Minibinder design against a DUF3297 family protein from Aquabacterium sp.

Target sequence: MTDTAKPELPDHLSIDPRSPHHVREIFQHDIGVRFNDKDRFDVEEYCVSEGWIKVAAGKSVDRKGRPLMIKLKGKVEVFYR

Starting minibinder, 80 residues: SNFNFPGVEVEEDIQDLLDRNFGKYKGEIEKAVEKYPDAIQEAFYEALQKVDLKDDESAEKFYVYFVVIYKEIVKKLKKQ

This is the structural model for those sequences.
Amino acid sequence: MTDTAKPELPDHLSIDPRSPHHVREIFQHDIGVRFNDKDRFDVEEYCVSEGWIKVAAGKSVDRKGRPLMIKLKGKVEVFYR
Amino acid sequence: SNFNFPGVEVEEDIQDLLDRNFGKYKGEIEKAVEKYPDAIQEAFYEALQKVDLKDDESAEKFYVYFVVIYKEIVKKLKKQ
Repeated sequence: MTDTAKPELPDHLSIDPRSPHHVREIFQHDIGVRFNDKDRFDVEEYCVSEGWIKVAAGKSVDRKGRPLMIKLKGKVEVFYR
Repeated sequence: SNFNFPGVEVEEDIQDLLDRNFGKYKGEIEKAVEKYPDAIQEAFYEALQKVDLKDDESAEKFYVYFVVIYKEIVKKLKKQ
């Protein structure tokens, strides 16, 4: 029996448990995201292949009172810390 | 949409605000993106930390913050 290694980080991942891209076991680990060669700690969703991240836009909310998300396009690298 | 900050996507109601209030700046922003695309994205994000985009009045305040922050980011880039 082996202690299970960390799973490979998915191409598309969201911290929102309501998202179809939420993978609960991944979040038992500390995940790093680098966007345009800078570490970021505010990323709520990423897609490496499509090259974007989603971040909350301050305290702004959408029509339904949920945090306003903006998508920033660029180079995305993900890793376990 | 008729106006967007390249590399930034927002919800439809925010996009409508941008279209309504910032269409006149489209050419200037497109030229800036060709030279400093990451600065546009960063300034947009940082300005949203300062001002909620919810109406025309706040959109005007947002643009003021956006321009100031953009210029500071570009200034730092030129020092490198």

The site combines strand residues of the target, including V55 and I70 through K73, with neighbouring loops. In the starting design, a binder loop lies along the target's strand, with backbone hydrogen bonds from binder G7 to target K73 and from binder E9 to target K71. The binder's second helix sets F44, Y45 and L48 against a nonpolar patch made by target V55, A57 and I70. All structures and outcomes here are computed, not measured.

Round 1. Introducing E12->K + Q41->M + Y45->F into the binder leaves its predicted affinity about the same. M41 gives up a hydrogen bond to the backbone of target K73 but lies against target F35 as well as L72. F45 lacks the hydroxyl that bonded to target D42, yet still covers target V55 and I70 and reaches R40. Binder V8 loses target L72, and position 12 makes no steady contact. Added packing may offset the losses, and the starting design remains the running best.

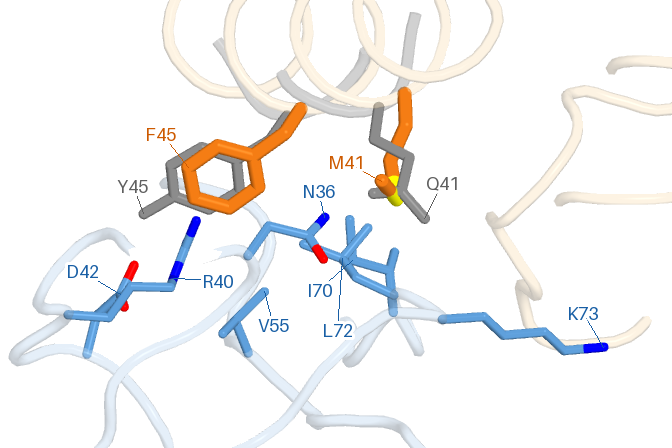
Y45->F and Q41->M near target D42, V55, I70, L72 and K73, with old side chains gray, new ones orange and target residues blue. Here and below, any dashes link polar atoms that lie close in one sampled model; only those that persist from model to model count as bonds in the text.

Round 2. The complex between the target and the G7->D + E11->S + E28->I + Q49->S variant is predicted to hold together far less tightly than the running best. The variant has no reliable placement, so only the old contacts offer clues. Binder G7 bonds to the backbone of target K73, possibly in a conformation that suits glycine better than aspartate. Binder E11 and Q49 also contact the target, so the cause stays open.

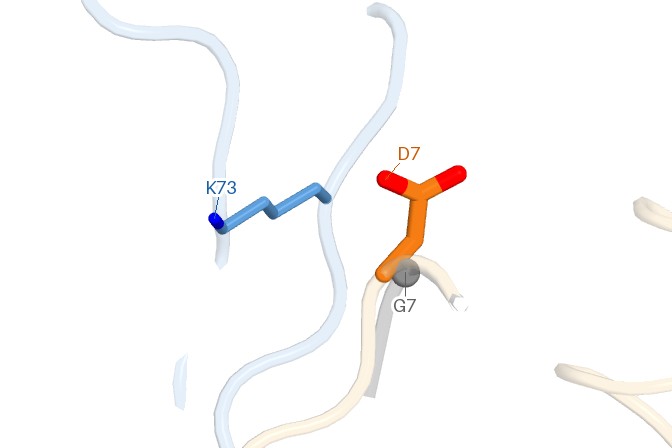
G7->D beside target K73.

Round 3. With E11->D + Q41->E + Q49->S + E72->R introduced, the predicted affinity falls sharply, and the binding mode becomes uncertain. Binder Q41 hydrogen-bonds to the backbone of target K73, and glutamate cannot donate a hydrogen bond as an amide can. Binder D11 would keep a negative charge near target D62 while offering less side chain to target L68. Either could contribute.

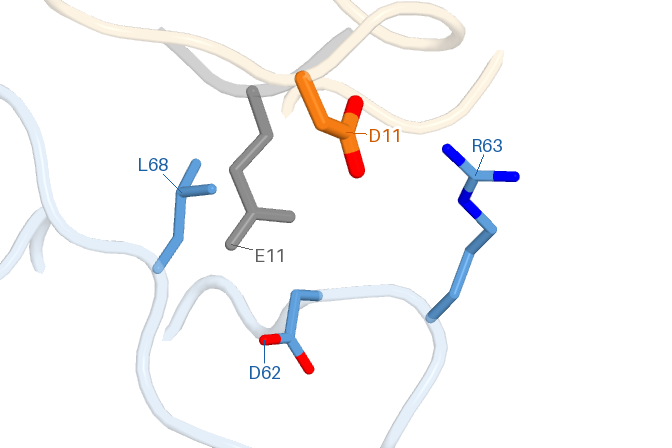
E11->D near target D62, R63 and L68, with the variant laid onto the earlier design's pose.

Round 4. G7->Q + Q41->N + Y45->F + L53->Y in the binder: likely a far poorer binder than the running best, by prediction, with no settled position on the target. Y45->F was tolerated in round 1, which points toward the other substitutions. Binder G7 is replaced again, and the shorter N41 may fail to reach target L72 and K73. Binder L53 only grazes target S60 to begin with.

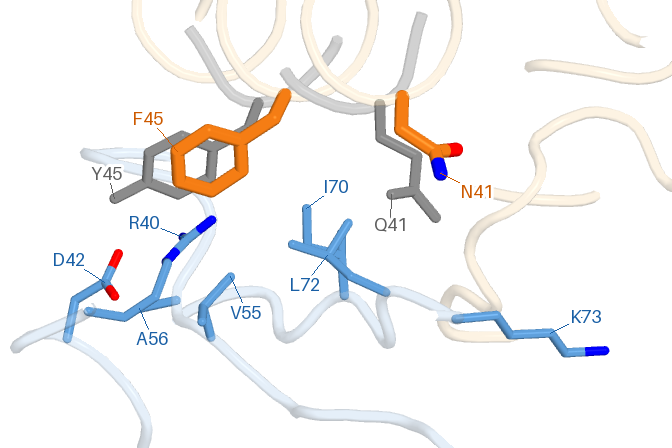
Y45->F and Q41->N near target D42, V55, I70, L72 and K73.

Round 5. Introducing E9->K + E11->R into the binder greatly lowers its predicted affinity and leaves no dependable complex. Binder E9 forms salt bridges with target K71 and K73, so a lysine here would replace attraction with repulsion. R11 might be expected to suit nearby target D62 better than glutamate does, but any such benefit fails to rescue the pair.

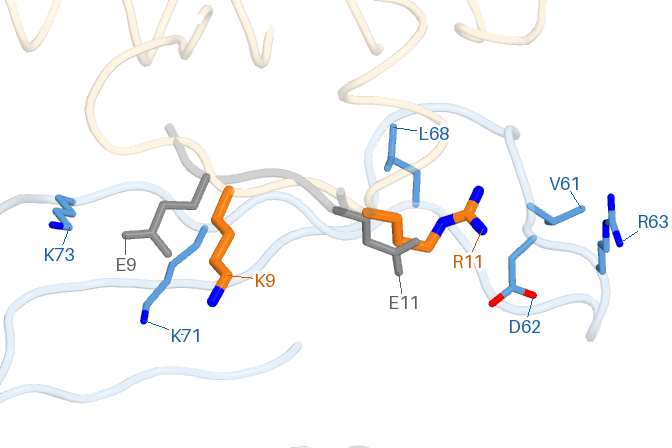
E9->K and E11->R near target D62, R63, L68, K71 and K73.

Round 6. The I14->M + D38->N variant is predicted to bind the target more tightly than the running best. Binder M14 rests against target L68 as isoleucine did, perhaps fitting better through its flexibility. Binder N38 drops a negative charge and only brushes target N36, where aspartate made a hydrogen bond. These contacts do not clearly explain the gain. Both substitutions are carried forward.

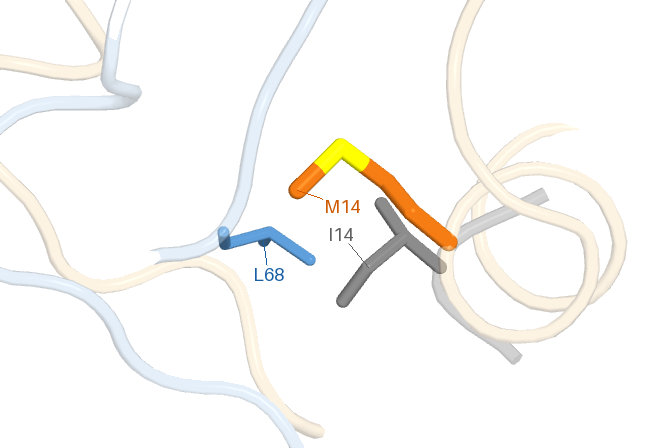
I14->M beside target L68.

Round 7. With V8->D + E9->Y introduced, the computed affinity drops steeply, and the variant cannot be placed with confidence. Binder V8 makes a nonpolar contact with target L72, where an aspartate would be costly to shield from water. Tyrosine at binder position 9 cannot form salt bridges with target K71 and K73. Both changes plausibly loosen the loop's hold on the strand.

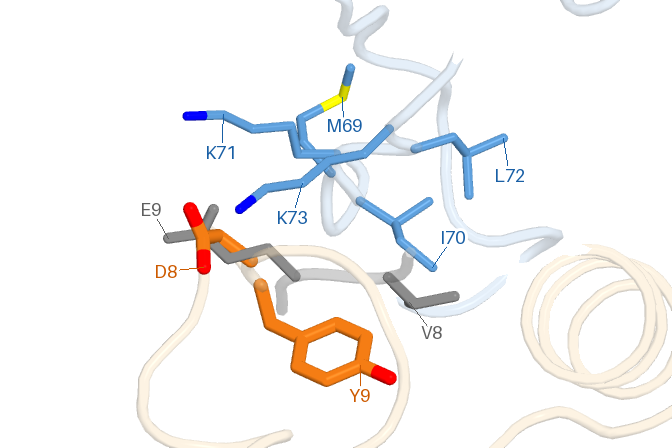
V8->D and E9->Y along target M69 through K73.

Round 8. L17->I + V33->A + D52->A + Y65->D in the binder: likely a better binder than the running best, as modelled. Only position 52 meets the target, and alanine there trades a hydrogen bond with target S60 for a faint contact. Binder E9 also loses its salt bridge to target K73, keeping the one to K71. The gain may come from within the binder's own fold, since the contacts do not account for it. All four substitutions are kept.

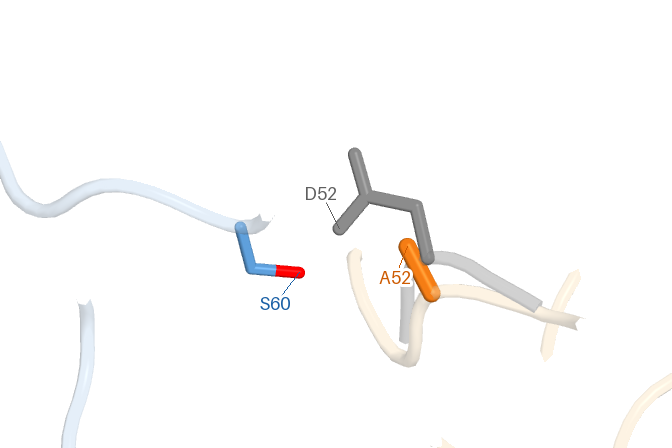
D52->A beside target S60.

Round 9. Introducing E9->L + E42->R into the binder lowers its predicted affinity. Binder L9 keeps the backbone hydrogen bond to target K71 and lies against K71 and K73, but the salt bridge is gone. Binder R42 puts a positive charge near target K38, which glutamate had paired with. Poorer charge matching is the likely cause, though the two effects cannot be separated.

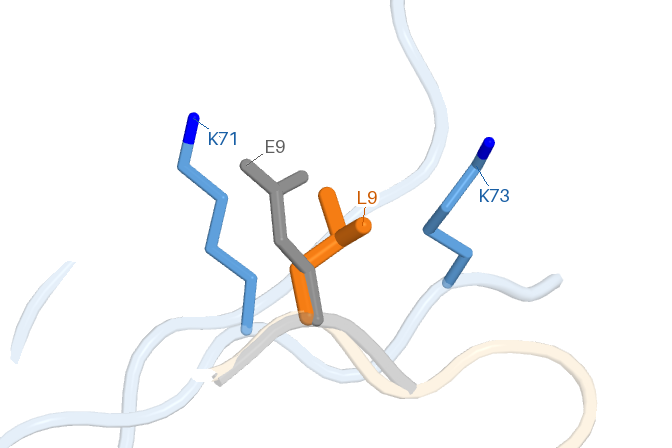
E9->L beside target K71 and K73.

Round 10. The complex with the V8->F + N38->Q variant is predicted to be much weaker than that with the running best. Binder F8 still meets target L72, binder Q38 still skims target N36, and binder E9 even regains its salt bridge to target K73. The contacts give no clear reason for the loss, although an aromatic ring may be too bulky beside the strand.

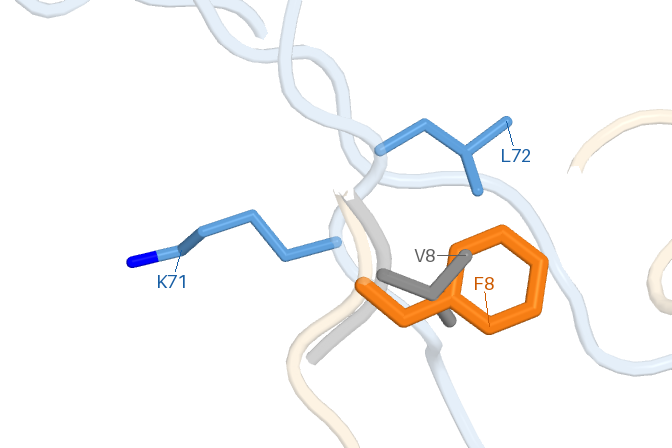
V8->F beside target K71 and L72.

Round 11. With Q41->G + F44->D introduced, the predicted affinity falls a long way, and no convincing complex forms. Glycine removes the binder side chain that lies against target F35 and L72 and bonds to the backbone of K73, and it also tends to weaken helices. Binder D44 would put a charge where a ring covers target I70, a poor match for a nonpolar surface.

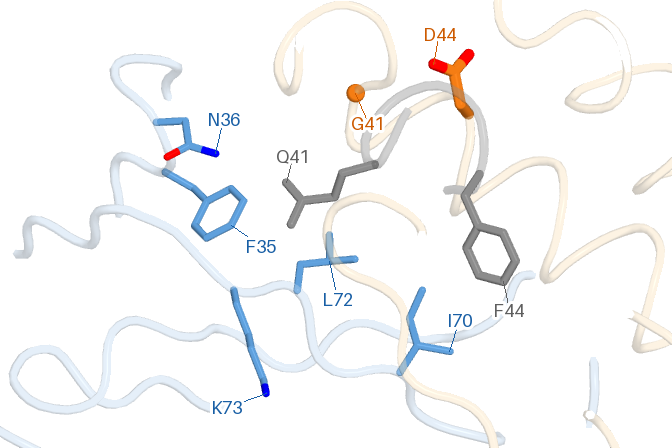
Q41->G and F44->D near target F35, I70, L72 and K73, with the variant laid onto the earlier design's pose.

Round 12. E42->Y + F44->M + Y45->K + L48->A in the binder: predicted to be a far poorer binder than the running best, with its placement unresolved. Much of the helix face changes at once. The salt bridge to target K38 is no longer possible, the rings over target V55 and I70 are removed, and alanine offers little to target A57 and I70. No single substitution can be blamed.

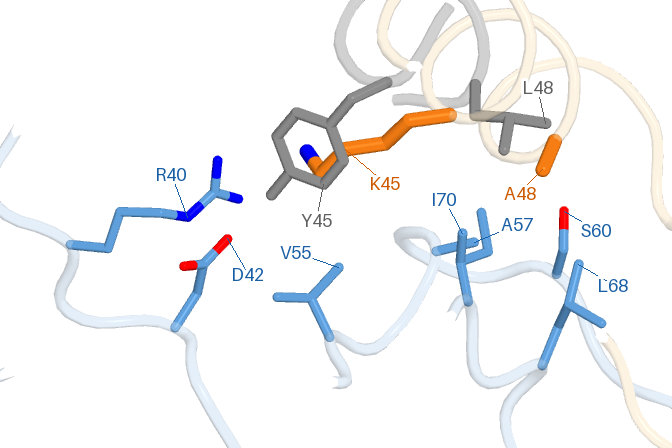
Y45->K and L48->A near target D42, V55, A57 and I70.

Round 13. Introducing V8->Y + L48->Y into the binder cuts its predicted affinity severely and leaves its orientation in doubt. Binder V8 sits against target L72, and binder L48 against target A57 and I70. Each aliphatic side chain becomes a large ring with a polar tip, which may crowd these nonpolar contacts.

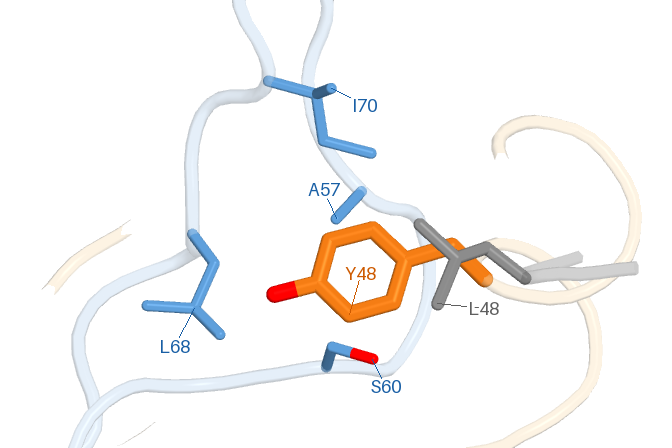
L48->Y near target A57, S60, L68 and I70.

Round 14. The P6->F + D13->E + A39->N + Q49->S variant is predicted to bind far less tightly than the running best and has no reliable binding mode. Binder D13 forms a salt bridge with target R63 in the running best, and glutamate keeps the charge but changes the reach. Binder Q49 only brushes target A56 and G58. Binder P6 and A39 make no steady contact, though losing proline could reshape the loop beside G7. The cause is unclear.

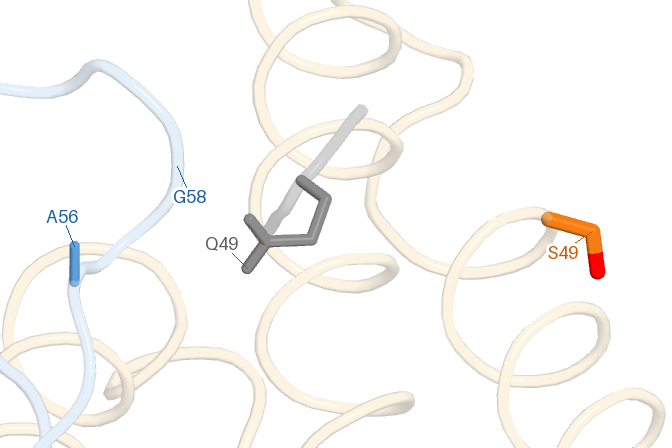
Q49->S near target A56 and G58, with the variant laid onto the earlier design's pose.

Round 15. With V8->I + E11->R + F44->V + A52->N introduced, the modelled affinity falls markedly. Binder I8 and R11 keep their contacts with target L72 and L68, and binder N52 settles against target S60. However, the small V44 no longer reaches target I70, and binder V10 loses it too. Uncovering I70 is a plausible cause.

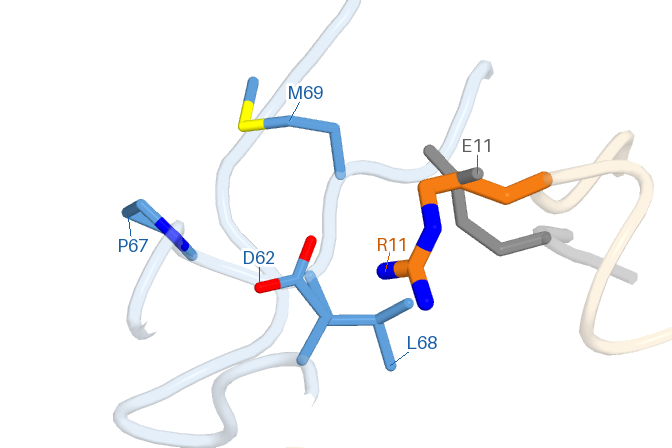
E11->R near target D62, P67, L68 and M69.

Round 16. Q41->F + L48->K in the binder: expected to bind far more weakly than the running best, with no trustworthy placement. Binder K48 would bring a charge to nonpolar target A57 and I70. F41 cannot make glutamine's hydrogen bond to target K73, but methionine did without it in round 1, so any penalty there more likely reflects the ring's rigid bulk.

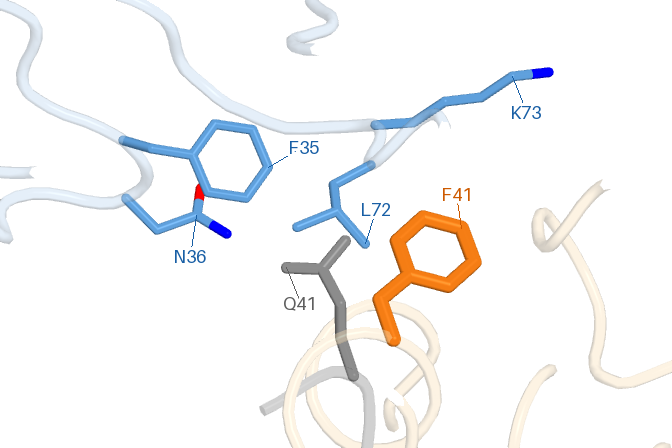
Q41->F near target F35, N36, L72 and K73.

Round 17. Introducing E9->V + Q41->E + Y45->H + L48->M into the binder greatly reduces its predicted affinity. Binder V9 retains only the backbone bond to target K71, E41 makes only glancing contacts, and M48 keeps target A57 but loses I70. Binder H45 gives up the bond to target D42, while bonding to the backbone of target A56 and touching V55, I70 and L72. Its new contacts, and closer packing of binder N38 against target N36, apparently do not offset the losses.

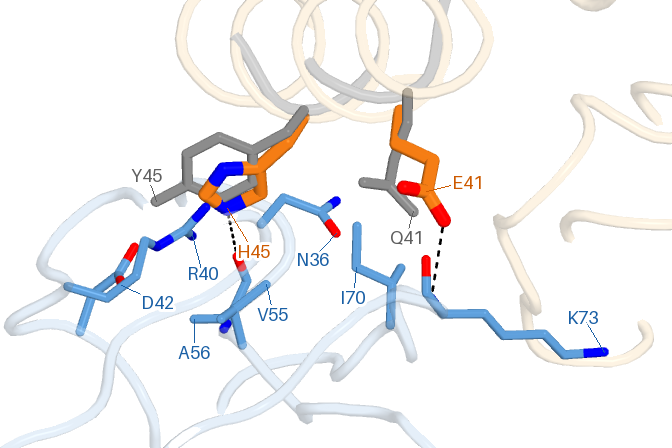
Y45->H and Q41->E near target D42, V55, A56, I70 and K73.

Round 18. The complex with the G23->P + Q49->S + K61->E variant is predicted to be tighter than that with the running best. Binder S49 only grazes target G58, and P23 and E61 make no steady contact, so the interface does not explain the gain. Changes in the binder's rigidity or charge may contribute. The result suggests that Q49->S was not by itself responsible for the losses in rounds 2, 3 and 14. All three substitutions are kept.

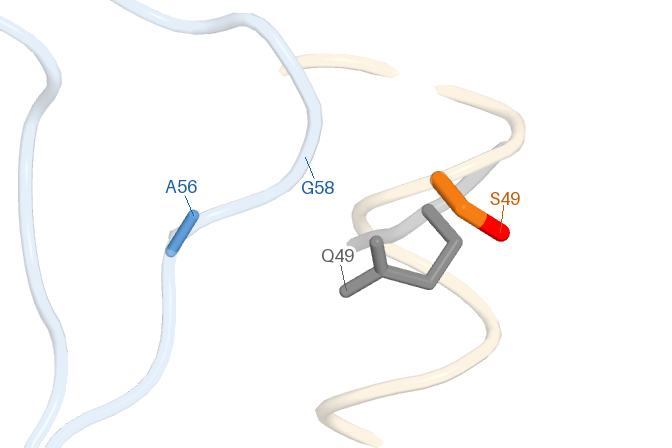
Q49->S near target A56 and G58.

The round 18 design is the overall best, combining the substitutions of rounds 6, 8 and 18. It is predicted to bind far better than the start, and its interface is modelled with confidence.

Final sequence: SNFNFPGVEVEEDMQDILDRNFPKYKGEIEKAAEKYPNAIQEAFYEALSKVALKDDESAEEFYVDFVVIYKEIVKKLKKQ

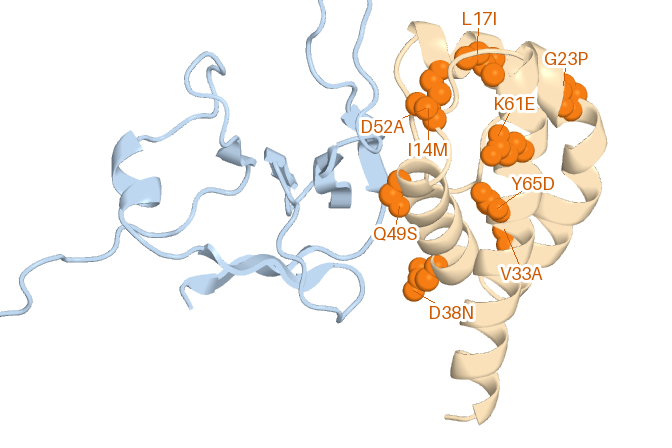
The whole final complex, with the target pale blue, the binder pale orange and side chains that differ from the start as orange spheres.

The predictions favor a binder that pairs a loop with the target's strand and covers the nonpolar patch with a helix, although no substitution was tested alone. In the loop, they favor binder G7 and E9 bonding to the backbone of target K73 and K71, with compact valines at 8 and 10 against target L72 and I70. Binder E11 and M14 cover target L68. Acidic side chains at binder 9, 13 and 42 match target K71, R63 and K38.

On the helix, they favor an aromatic F44 over target I70, an aliphatic L48 against target A57 and I70, and a ring at 45 over target V55, either tyrosine bonding to target D42 or possibly phenylalanine. Binder position 41 suits a long, neutral, flexible side chain near target F35, such as glutamine or possibly methionine. Small residues are tolerated at binder 49 and 52, and the gains come with changes at the rim or away from the interface. The predictions disfavor replacing binder G7, putting large rings at binder 8 or 48, shrinking or charging the side chains over target I70, and facing the target's lysines with positive charge.